Minibinder variants against SWR1-complex protein 7

The target is SWR1-complex protein 7 from Saccharomycetaceae, possibly a single domain of it.

Target sequence: MEYKYNVTLLLLQVVLHRQQELAHQDKTLSQISLLREPVVDTAVLERFSAHRVVRLYAPELCGLRLEELQAVVREVFARGLAGSAEDTPVTLITLANHYYRLRVQELELQELPKLKELMESAAGLRT

Starting binder sequence: NLKFKSEKALKKFLKSTIKRGSKFFGVKVSDKEIDLLTEAAAKSDVVEEVLQTILEFLAIKKREREGDSDFNEYGLDLDGFVYLLAQQ

Computed backbone of the complex, before any changes:
Amino acid sequence: MEYKYNVTLLLLQVVLHRQQELAHQDKTLSQISLLREPVVDTAVLERFSAHRVVRLYAPELCGLRLEELQAVVREVFARGLAGSAEDTPVTLITLANHYYRLRVQELELQELPKLKELMESAAGLRT
Amino acid sequence: NLKFKSEKALKKFLKSTIKRGSKFFGVKVSDKEIDLLTEAAAKSDVVEEVLQTILEFLAIKKREREGDSDFNEYGLDLDGFVYLLAQQ
């Protein structure tokens, strides 16, 4: 399943922040390995499913089980960096940048026109 | 799940939130633009989504001005948005 890009970006950021915490707590953990094969635990689930962006844009995800969230993260990694150069590694960082750029496009192409229409209606300038 | 006693209270909340978002992100938004955005958001069936969209655009304008493409800056913008809402 594909979600609005801001939801996917939020998930990747929550996962990344969690990896940073885990690497800080346990110096034997490889930061490079965590970026490529992140740990998705209950802390990730709780932070993600409680977030306002999830409630607004993907309310069906507020009740996910941990295993389901882990599957969503695996799917995001498997989908990869569509449209990027083949030799760019798939990591939490490159995925987050990818979905950020996609969300900017989504806002400009879909949301900005809707906002402009609403503003014109509020001002009485509609044709 | 925002609940308001009146349309006037809703508009006051929206205007205040957009003004604080403009200040927080360092994006200049005129009083006229703030009024139009407030009216557009208040008339929408999805008030909270329209407000979220406005604040995301303000955050994008901050990042564009600073030339930053790092995902950490986007996350700070989301945290800032949550912080602004929590002050309600």
């Amino acid at each position: 399943m594909e979600y609005k890009y801001n939801v996917t970006l939020l998930l990747l950021q929550v996962v990344l922040h969690r990896q940073q915490e885990l690497a800080h707590q346990d110096k034997t953990l490889s930061q490079i390995s965590l970026l490529r094969e992140p740990v998705v635990d209950t802390a990730v689930l709780e932070r993600f499913s409680a977030h306002r962006v999830v409630r607004l844009y993907a309310p069906e995800l507020c009740g996910l089980r941990l295993e389901e969230l882990q599957a969503v993260v695996r799917e995001v990694f498997a989908r990869g960096l569509a449209g990027s150069a083949e030799d760019t590694p798939v990591t939490l960082i490159t995925l987050a940048n990818h979905y950020y750029r996609l969300r900017v496009q989504e806002l400009e192409l879909q949301e900005l026109p809707k906002l402009k229409e609403l503003m014109e209606s509020a001002a009485g300038l509609r044709t | 799940n925002l609940k308001f006693k009146s349309e006037k209270a809703l508009k006051k909340f929206l205007k205040s939130t957009i003004k604080r978002g403009s200040k927080f992100f360092g994006v200049k938004v005129s009083d006229k633009e703030i009024d139009l955005l407030t009216e557009a958001a208040a008339k929408s069936d999805v008030v909270e989504e329209v407000l979220q969209t406005i604040l995301e655009f303000l955050a994008i304008k901050k990042r564009e001005r600073e030339g930053d493409s790092d995902f950490n800056e986007y996350g700070l913008d989301l945290d800032g948005f949550v912080y602004l809402l929590a002050q309600q």

All structures and binding effects described here are computed, not measured.

The first design makes the swap F71->L in helix 4 of the binder. F71 rests against target L16 and A96 and has a backbone hydrogen bond to target N97. The variant scores far below the start, which remains the working design. It cannot be placed on the target with confidence, so its contacts are unknown; leucine may be a poor substitute for the broad aromatic ring.

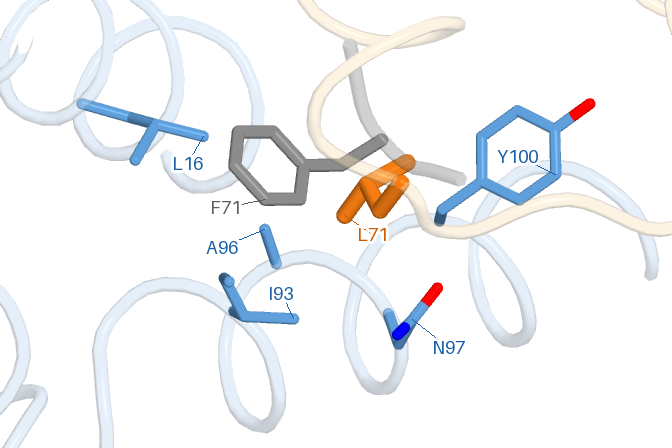
F71->L beside target L16, A96, N97 and Y100, with the old side chain in gray, the new one in orange and target residues in blue. Here and below, any dashes link polar atoms that lie close in one sampled model; some don't hold up in repeat predictions, and the text doesn't count them.

A40->W changes a helix 2 alanine that sits against target L118 and M119. This is predicted to weaken binding greatly, and the swap is dropped. Again no reliable bound arrangement emerges. A plausible reading is that the helices lie too close here to admit tryptophan.

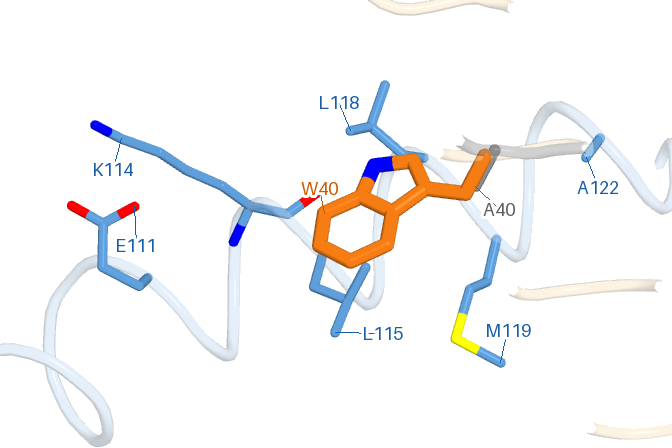
A40->W, laid onto the earlier design's pose, with target L115, L118, M119 and A122.

G75->L replaces a helix 4 glycine whose contact is a backbone hydrogen bond to target Q13. The predicted effect is positive, and this becomes the working design. L75 lies against target N6, L9 and L10, probably covering nonpolar surface that glycine leaves open. Binder N72 gains a backbone hydrogen bond to target Q13 and contact with Y100, and binder E49 gains a backbone hydrogen bond to target Y57, while binder I54 loosens from target L115.

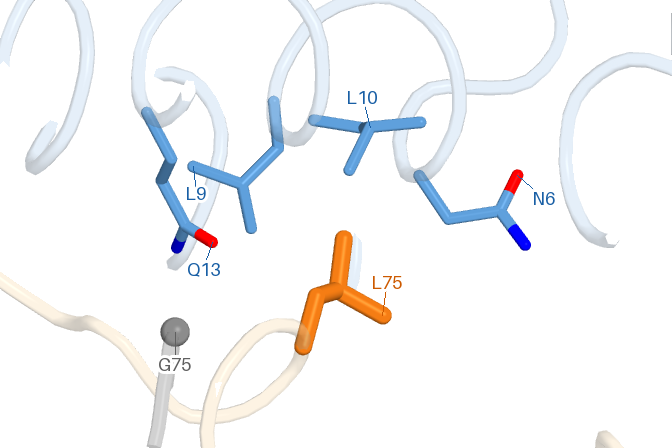
G75->L with target N6, L9, L10 and Q13.

The next design combines L37->I + E49->L + F71->L. Beforehand, L37 touches target L115 and M119, E49 meets target Y57 through packing and a backbone hydrogen bond, and F71 touches target L16. The combination is predicted to impair binding and is set aside. I37 only grazes target M119, L49 lies against target L56 and Y57 without the hydrogen bond, and L71 meets target Y100 instead of L16. Binder L36 also loses target M119, and binder D79 its hydrogen bond to target H51. Looser helix 2 packing may contribute, but the three effects cannot be separated.

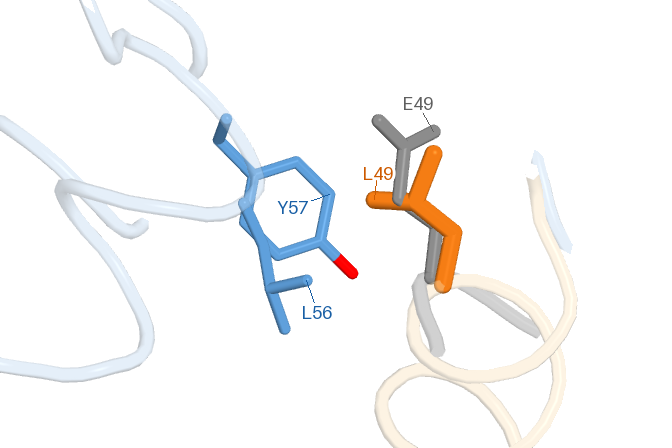
E49->L with target L56 and Y57.

Y74->I replaces a helix 4 tyrosine lying against target L9 and Y100. It scores about level with the working design and is not adopted. I74 keeps target Y100 but loses L9, while binder R63, F71 and L75 gain interactions with target Y100, I93 and Q13, respectively. These may offset the loss, and the ring itself seems dispensable.

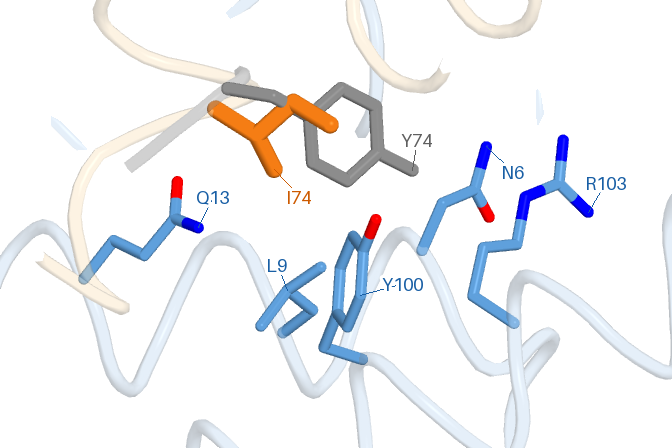
Y74->I with target L9, Q13, Y100 and R103.

T53->V + N72->K + E73->G alters helices 3 and 4. T53 lightly brushes target Y57, L107 and E111; N72 has a backbone hydrogen bond to target Q13 and touches Y100; E73 hydrogen-bonds to target H17. Predicted binding is essentially unchanged, and the working design stands. V53 settles against target L107 and E111, K72 keeps the backbone bond and touches target A96, and G73 loses the bond to target H17. Closer packing in one place may balance lost contact in another.

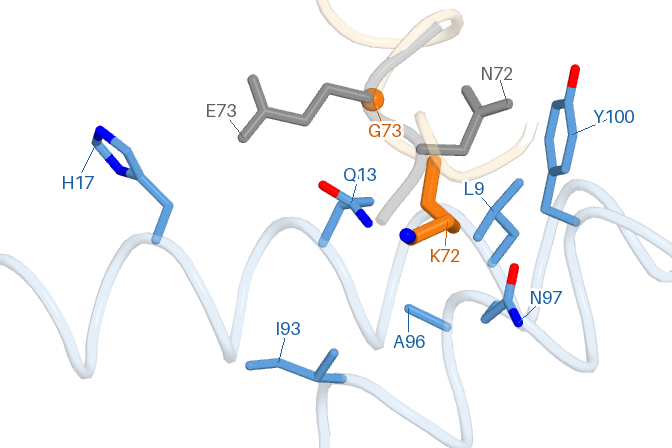
N72->K + E73->G with target Q13, H17, A96 and Y100.

I54->M changes a helix 3 residue that has only marginal contact with target L115. The predicted effect is strongly negative, so isoleucine stays. M54 makes no consistent contact with the target, and binder N72 loses target Y100. These small changes do not explain so large a drop, though isoleucine might be supporting the binder's own fold.

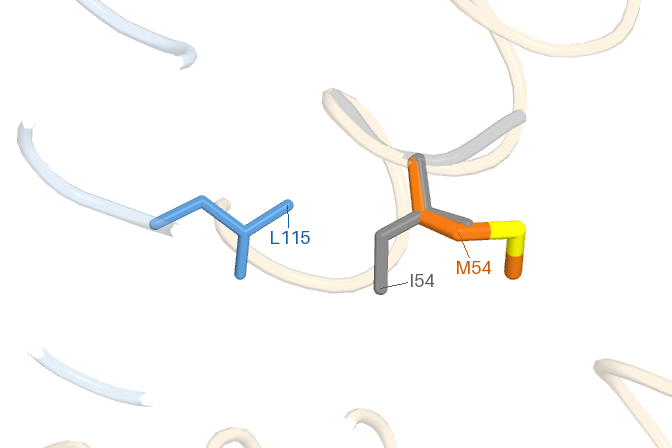
I54->M with target L115.

Another design carries A40->W + K43->Q + Q52->M. A40 sits against target L118 and M119, K43 hydrogen-bonds to target S121 and touches A122, and Q52 hydrogen-bonds to target R52 and touches Y57. It scores far below the working design and is discarded. W40 meets a different patch, target L112, K114 and L115, and Q43 has no stable partner. M52 lies along target R52, L56 and Y57 without the hydrogen bond. The result agrees with the earlier A40->W design and with crowding at helix 2, although the lost polar contacts may also matter.

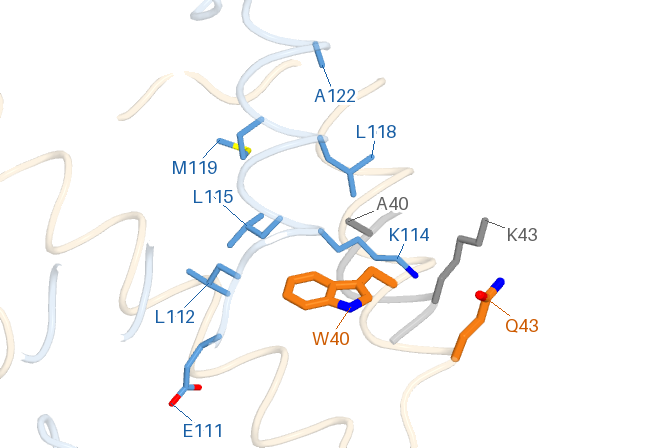
A40->W + K43->Q with target L112, K114, L115, L118, M119 and A122.

E64->K reverses the charge of a helix 3 glutamate that lies near target E108. The swap is predicted to strengthen binding and joins G75->L in the working design. K64 forms a salt bridge with target E108, and no other contacts change. The likely reason is that attraction replaces repulsion between two acidic side chains.

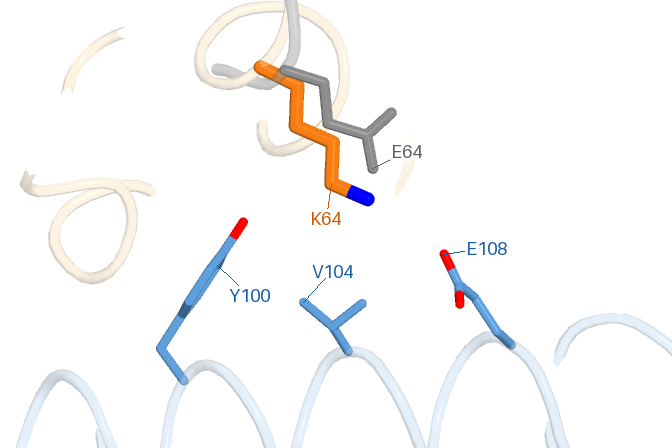
E64->K with target Y100, V104 and E108.

N72->Q lengthens an asparagine that now hydrogen-bonds to target Q13 and N97 and rests against A96 and Y100. This scores below the working design and is not kept. Of those contacts, Q72 retains only a hydrogen bond to target Q13, through the backbone. Both side chains end in an amide, so the extra methylene probably carries that group out of position.

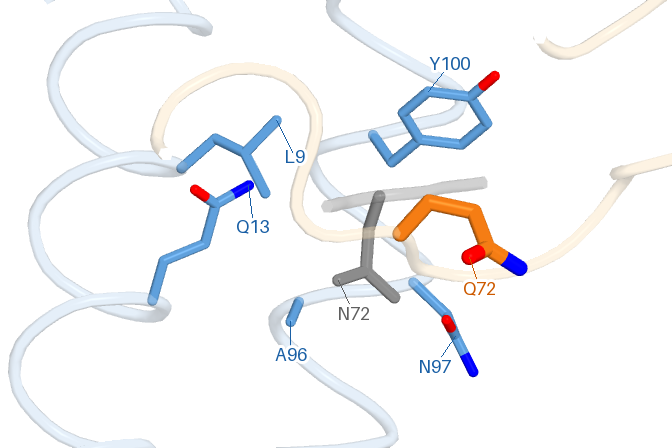
N72->Q with target Q13, A96, N97 and Y100.

E39->Q + I60->V + L76->N spans three helices. E39 forms a salt bridge with target R126, I60 just reaches target Y100, V104 and L107, and L76 skims target Q13 and R47. Together the swaps are predicted to improve binding, and all three enter the working design. Q39 gives up the salt bridge and only brushes target A122, V60 fits against target V104, and N76 hydrogen-bonds to target Q13. Binder E56 gains target L107 and binder F57 gains target E108 and E111, while binder N72 leaves target A96, N97 and Y100. Closer seating of helix 3 and the new hydrogen bond are plausible causes, but no swap can be credited alone.

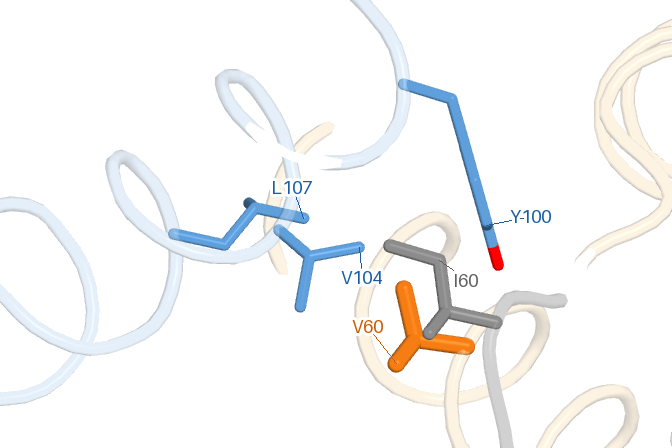
I60->V with target Y100, V104 and L107.

N72->K now comes on its own, in a working design where N72 hydrogen-bonds to target Q13 and H17. It is predicted to impair binding severely, and asparagine is retained. K72 finds no lasting target contact, binder F57 loses target E108, and binder S69 loses target Y100. Lysine is tolerated in the earlier combination, where the backbone bond to target Q13 survives, so its cost seems to depend on the surrounding residues and on which bonds it displaces.

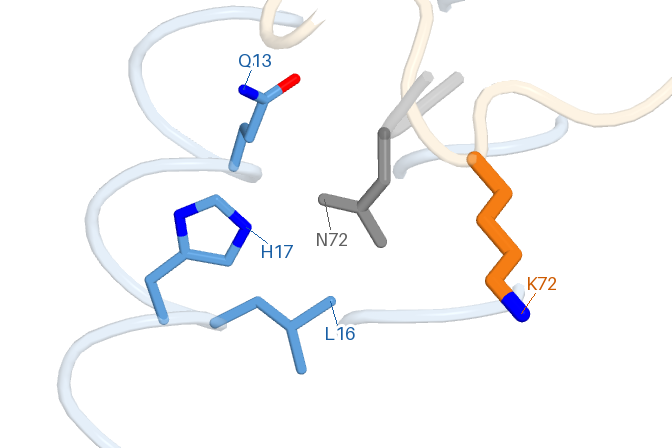
N72->K with target Q13, L16 and H17.

Q39->I replaces a helix 2 glutamine in glancing contact with target A122. The variant scores far below the working design and is dropped. I39 sits more firmly against target A122, while binder S69 loses target Y100. The local contacts do not account for the result.

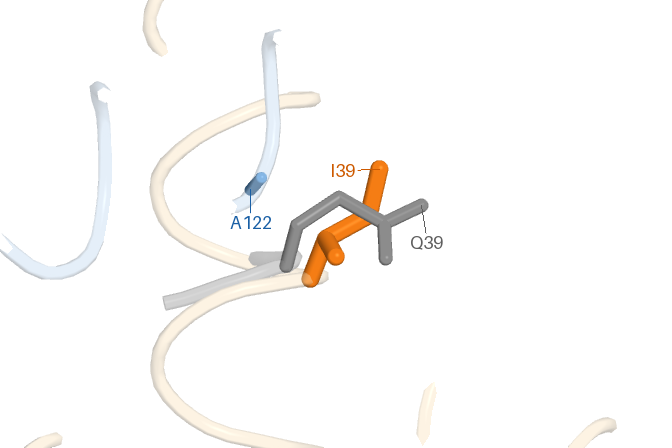
Q39->I with target A122.

F71->A removes a ring that now lies among target L9, L16, A96, N97 and Y100. The predicted effect is large and negative, so F71 stays. A71 still touches target A96 and N97 and has a backbone hydrogen bond to the latter, but no longer reaches L9, L16 or Y100. Binder S69, N72 and V82 also lose interactions. Together with the leucine variants, this suggests that the site needs the size and shape of phenylalanine.

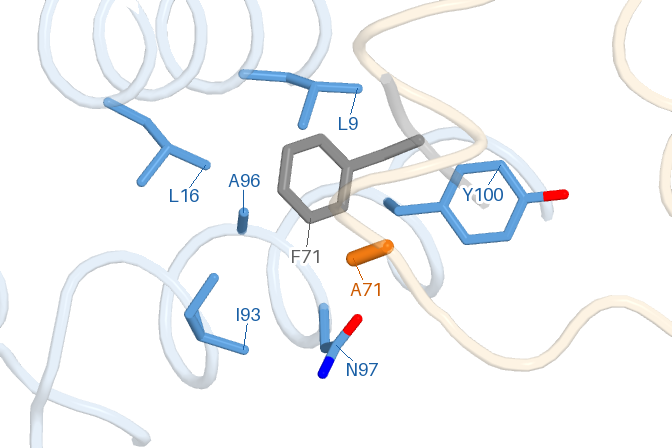
F71->A with target L9, L16, A96, N97 and Y100.

L36->K puts a charge on helix 2, where leucine touches target M119 and A123. The predicted effect is neutral, and the working design keeps L36. K36 holds on to target M119 but not A123. Lysine's long hydrocarbon stem can probably stand in for leucine while its charged tip stays in water.

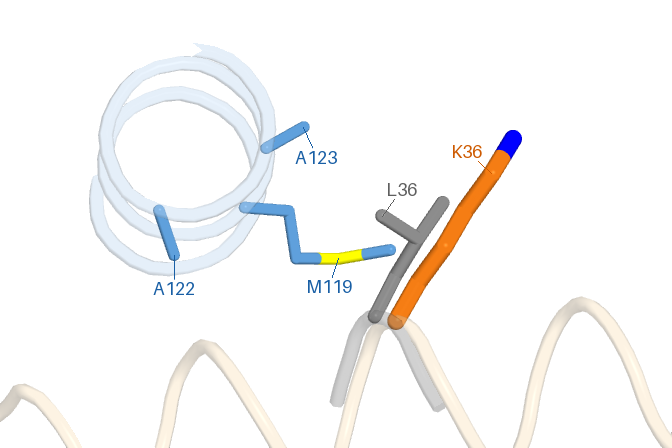
L36->K with target M119, A122 and A123.

S69->W enlarges a binder loop residue that rests against target Y100. This is predicted to weaken binding sharply and is not carried forward. W69 still touches target Y100 but adds no partner, while binder F57 loses target E108 and binder N76 loses its hydrogen bond to target Q13. The bulky ring may shift the helices on either side of the loop.

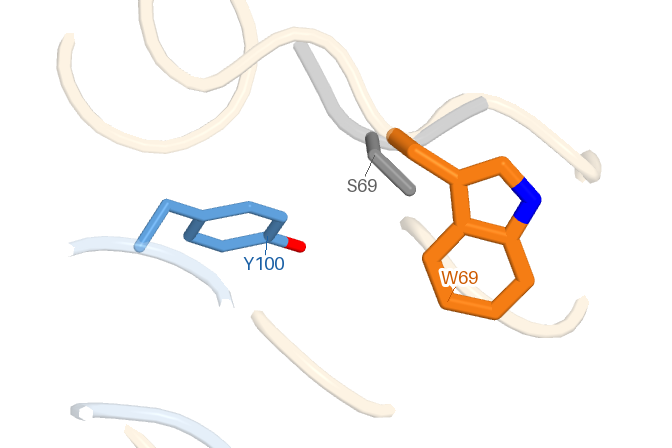
S69->W with target Y100.

L75->Y exchanges a leucine that now contacts target L9 and Q13. It scores far below the working design, which keeps leucine. Y75 touches more of the target, reaching L9, L10, Q13, H51 and V53, with hydrogen bonds involving backbone atoms to N6 and Q13. However, binder S69 loses target Y100 and binder N72 loses its bond to target Q13. The larger ring may force helix 4 into a less favorable position despite its added contacts.

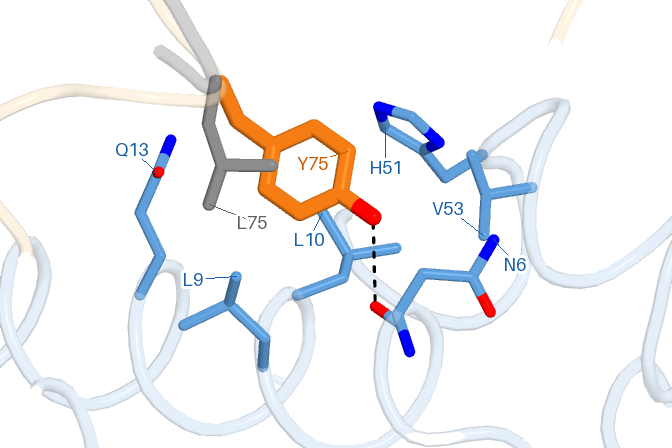
L75->Y with target N6, L9, L10, Q13, H51 and V53.

The best design of the series carries E39->Q + I60->V + E64->K + G75->L + L76->N. It scores far above the start, and its interface is predicted with confidence.

Final binder sequence: NLKFKSEKALKKFLKSTIKRGSKFFGVKVSDKEIDLLTQAAAKSDVVEEVLQTILEFLAVKKRKREGDSDFNEYLNDLDGFVYLLAQQ

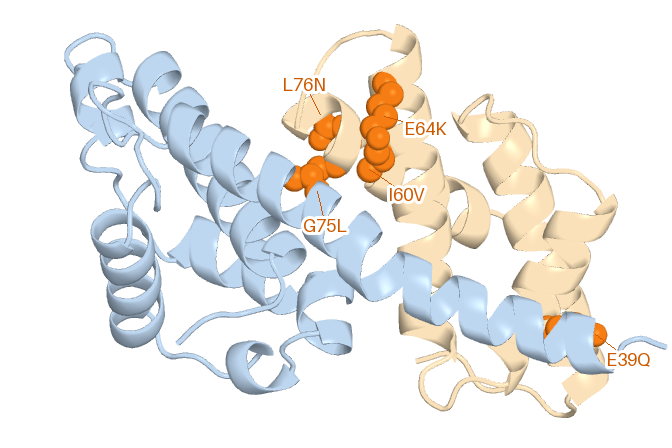
The whole final complex, with the target in pale blue, the binder in pale orange and side chains that differ from the start as orange spheres.

The predictions favor a binder that lays three helices along this largely helical site, with side chains closely matched in size. On helix 4, they favor phenylalanine at 71, among target L9, L16, A96 and Y100, and leucine over glycine or tyrosine at 75, against target L9. Short amides suit the polar patch alongside: binder N72 bonds to target Q13 and H17, and binder N76, assessed only in combination, bonds to target Q13.

On helix 3, the clearest preference is a positive charge at 64, opposite target E108. Binder F57 and V60 cover target V104, L107 and L112, and isoleucine is preferred to methionine at 54. The final model also pairs binder E56 with target R103, and D79 on helix 4 with target R52, though neither position is varied. On helix 2, binder L37 and the small A40 meet the nonpolar stretch of target L115, L118 and M119.

Binder positions 36 and 74 appear more forgiving. The predictions argue against tryptophan at 40 or 69, a smaller residue at 71, isoleucine at 39, an acid at 64, and longer side chains at 72 where they cost hydrogen bonds.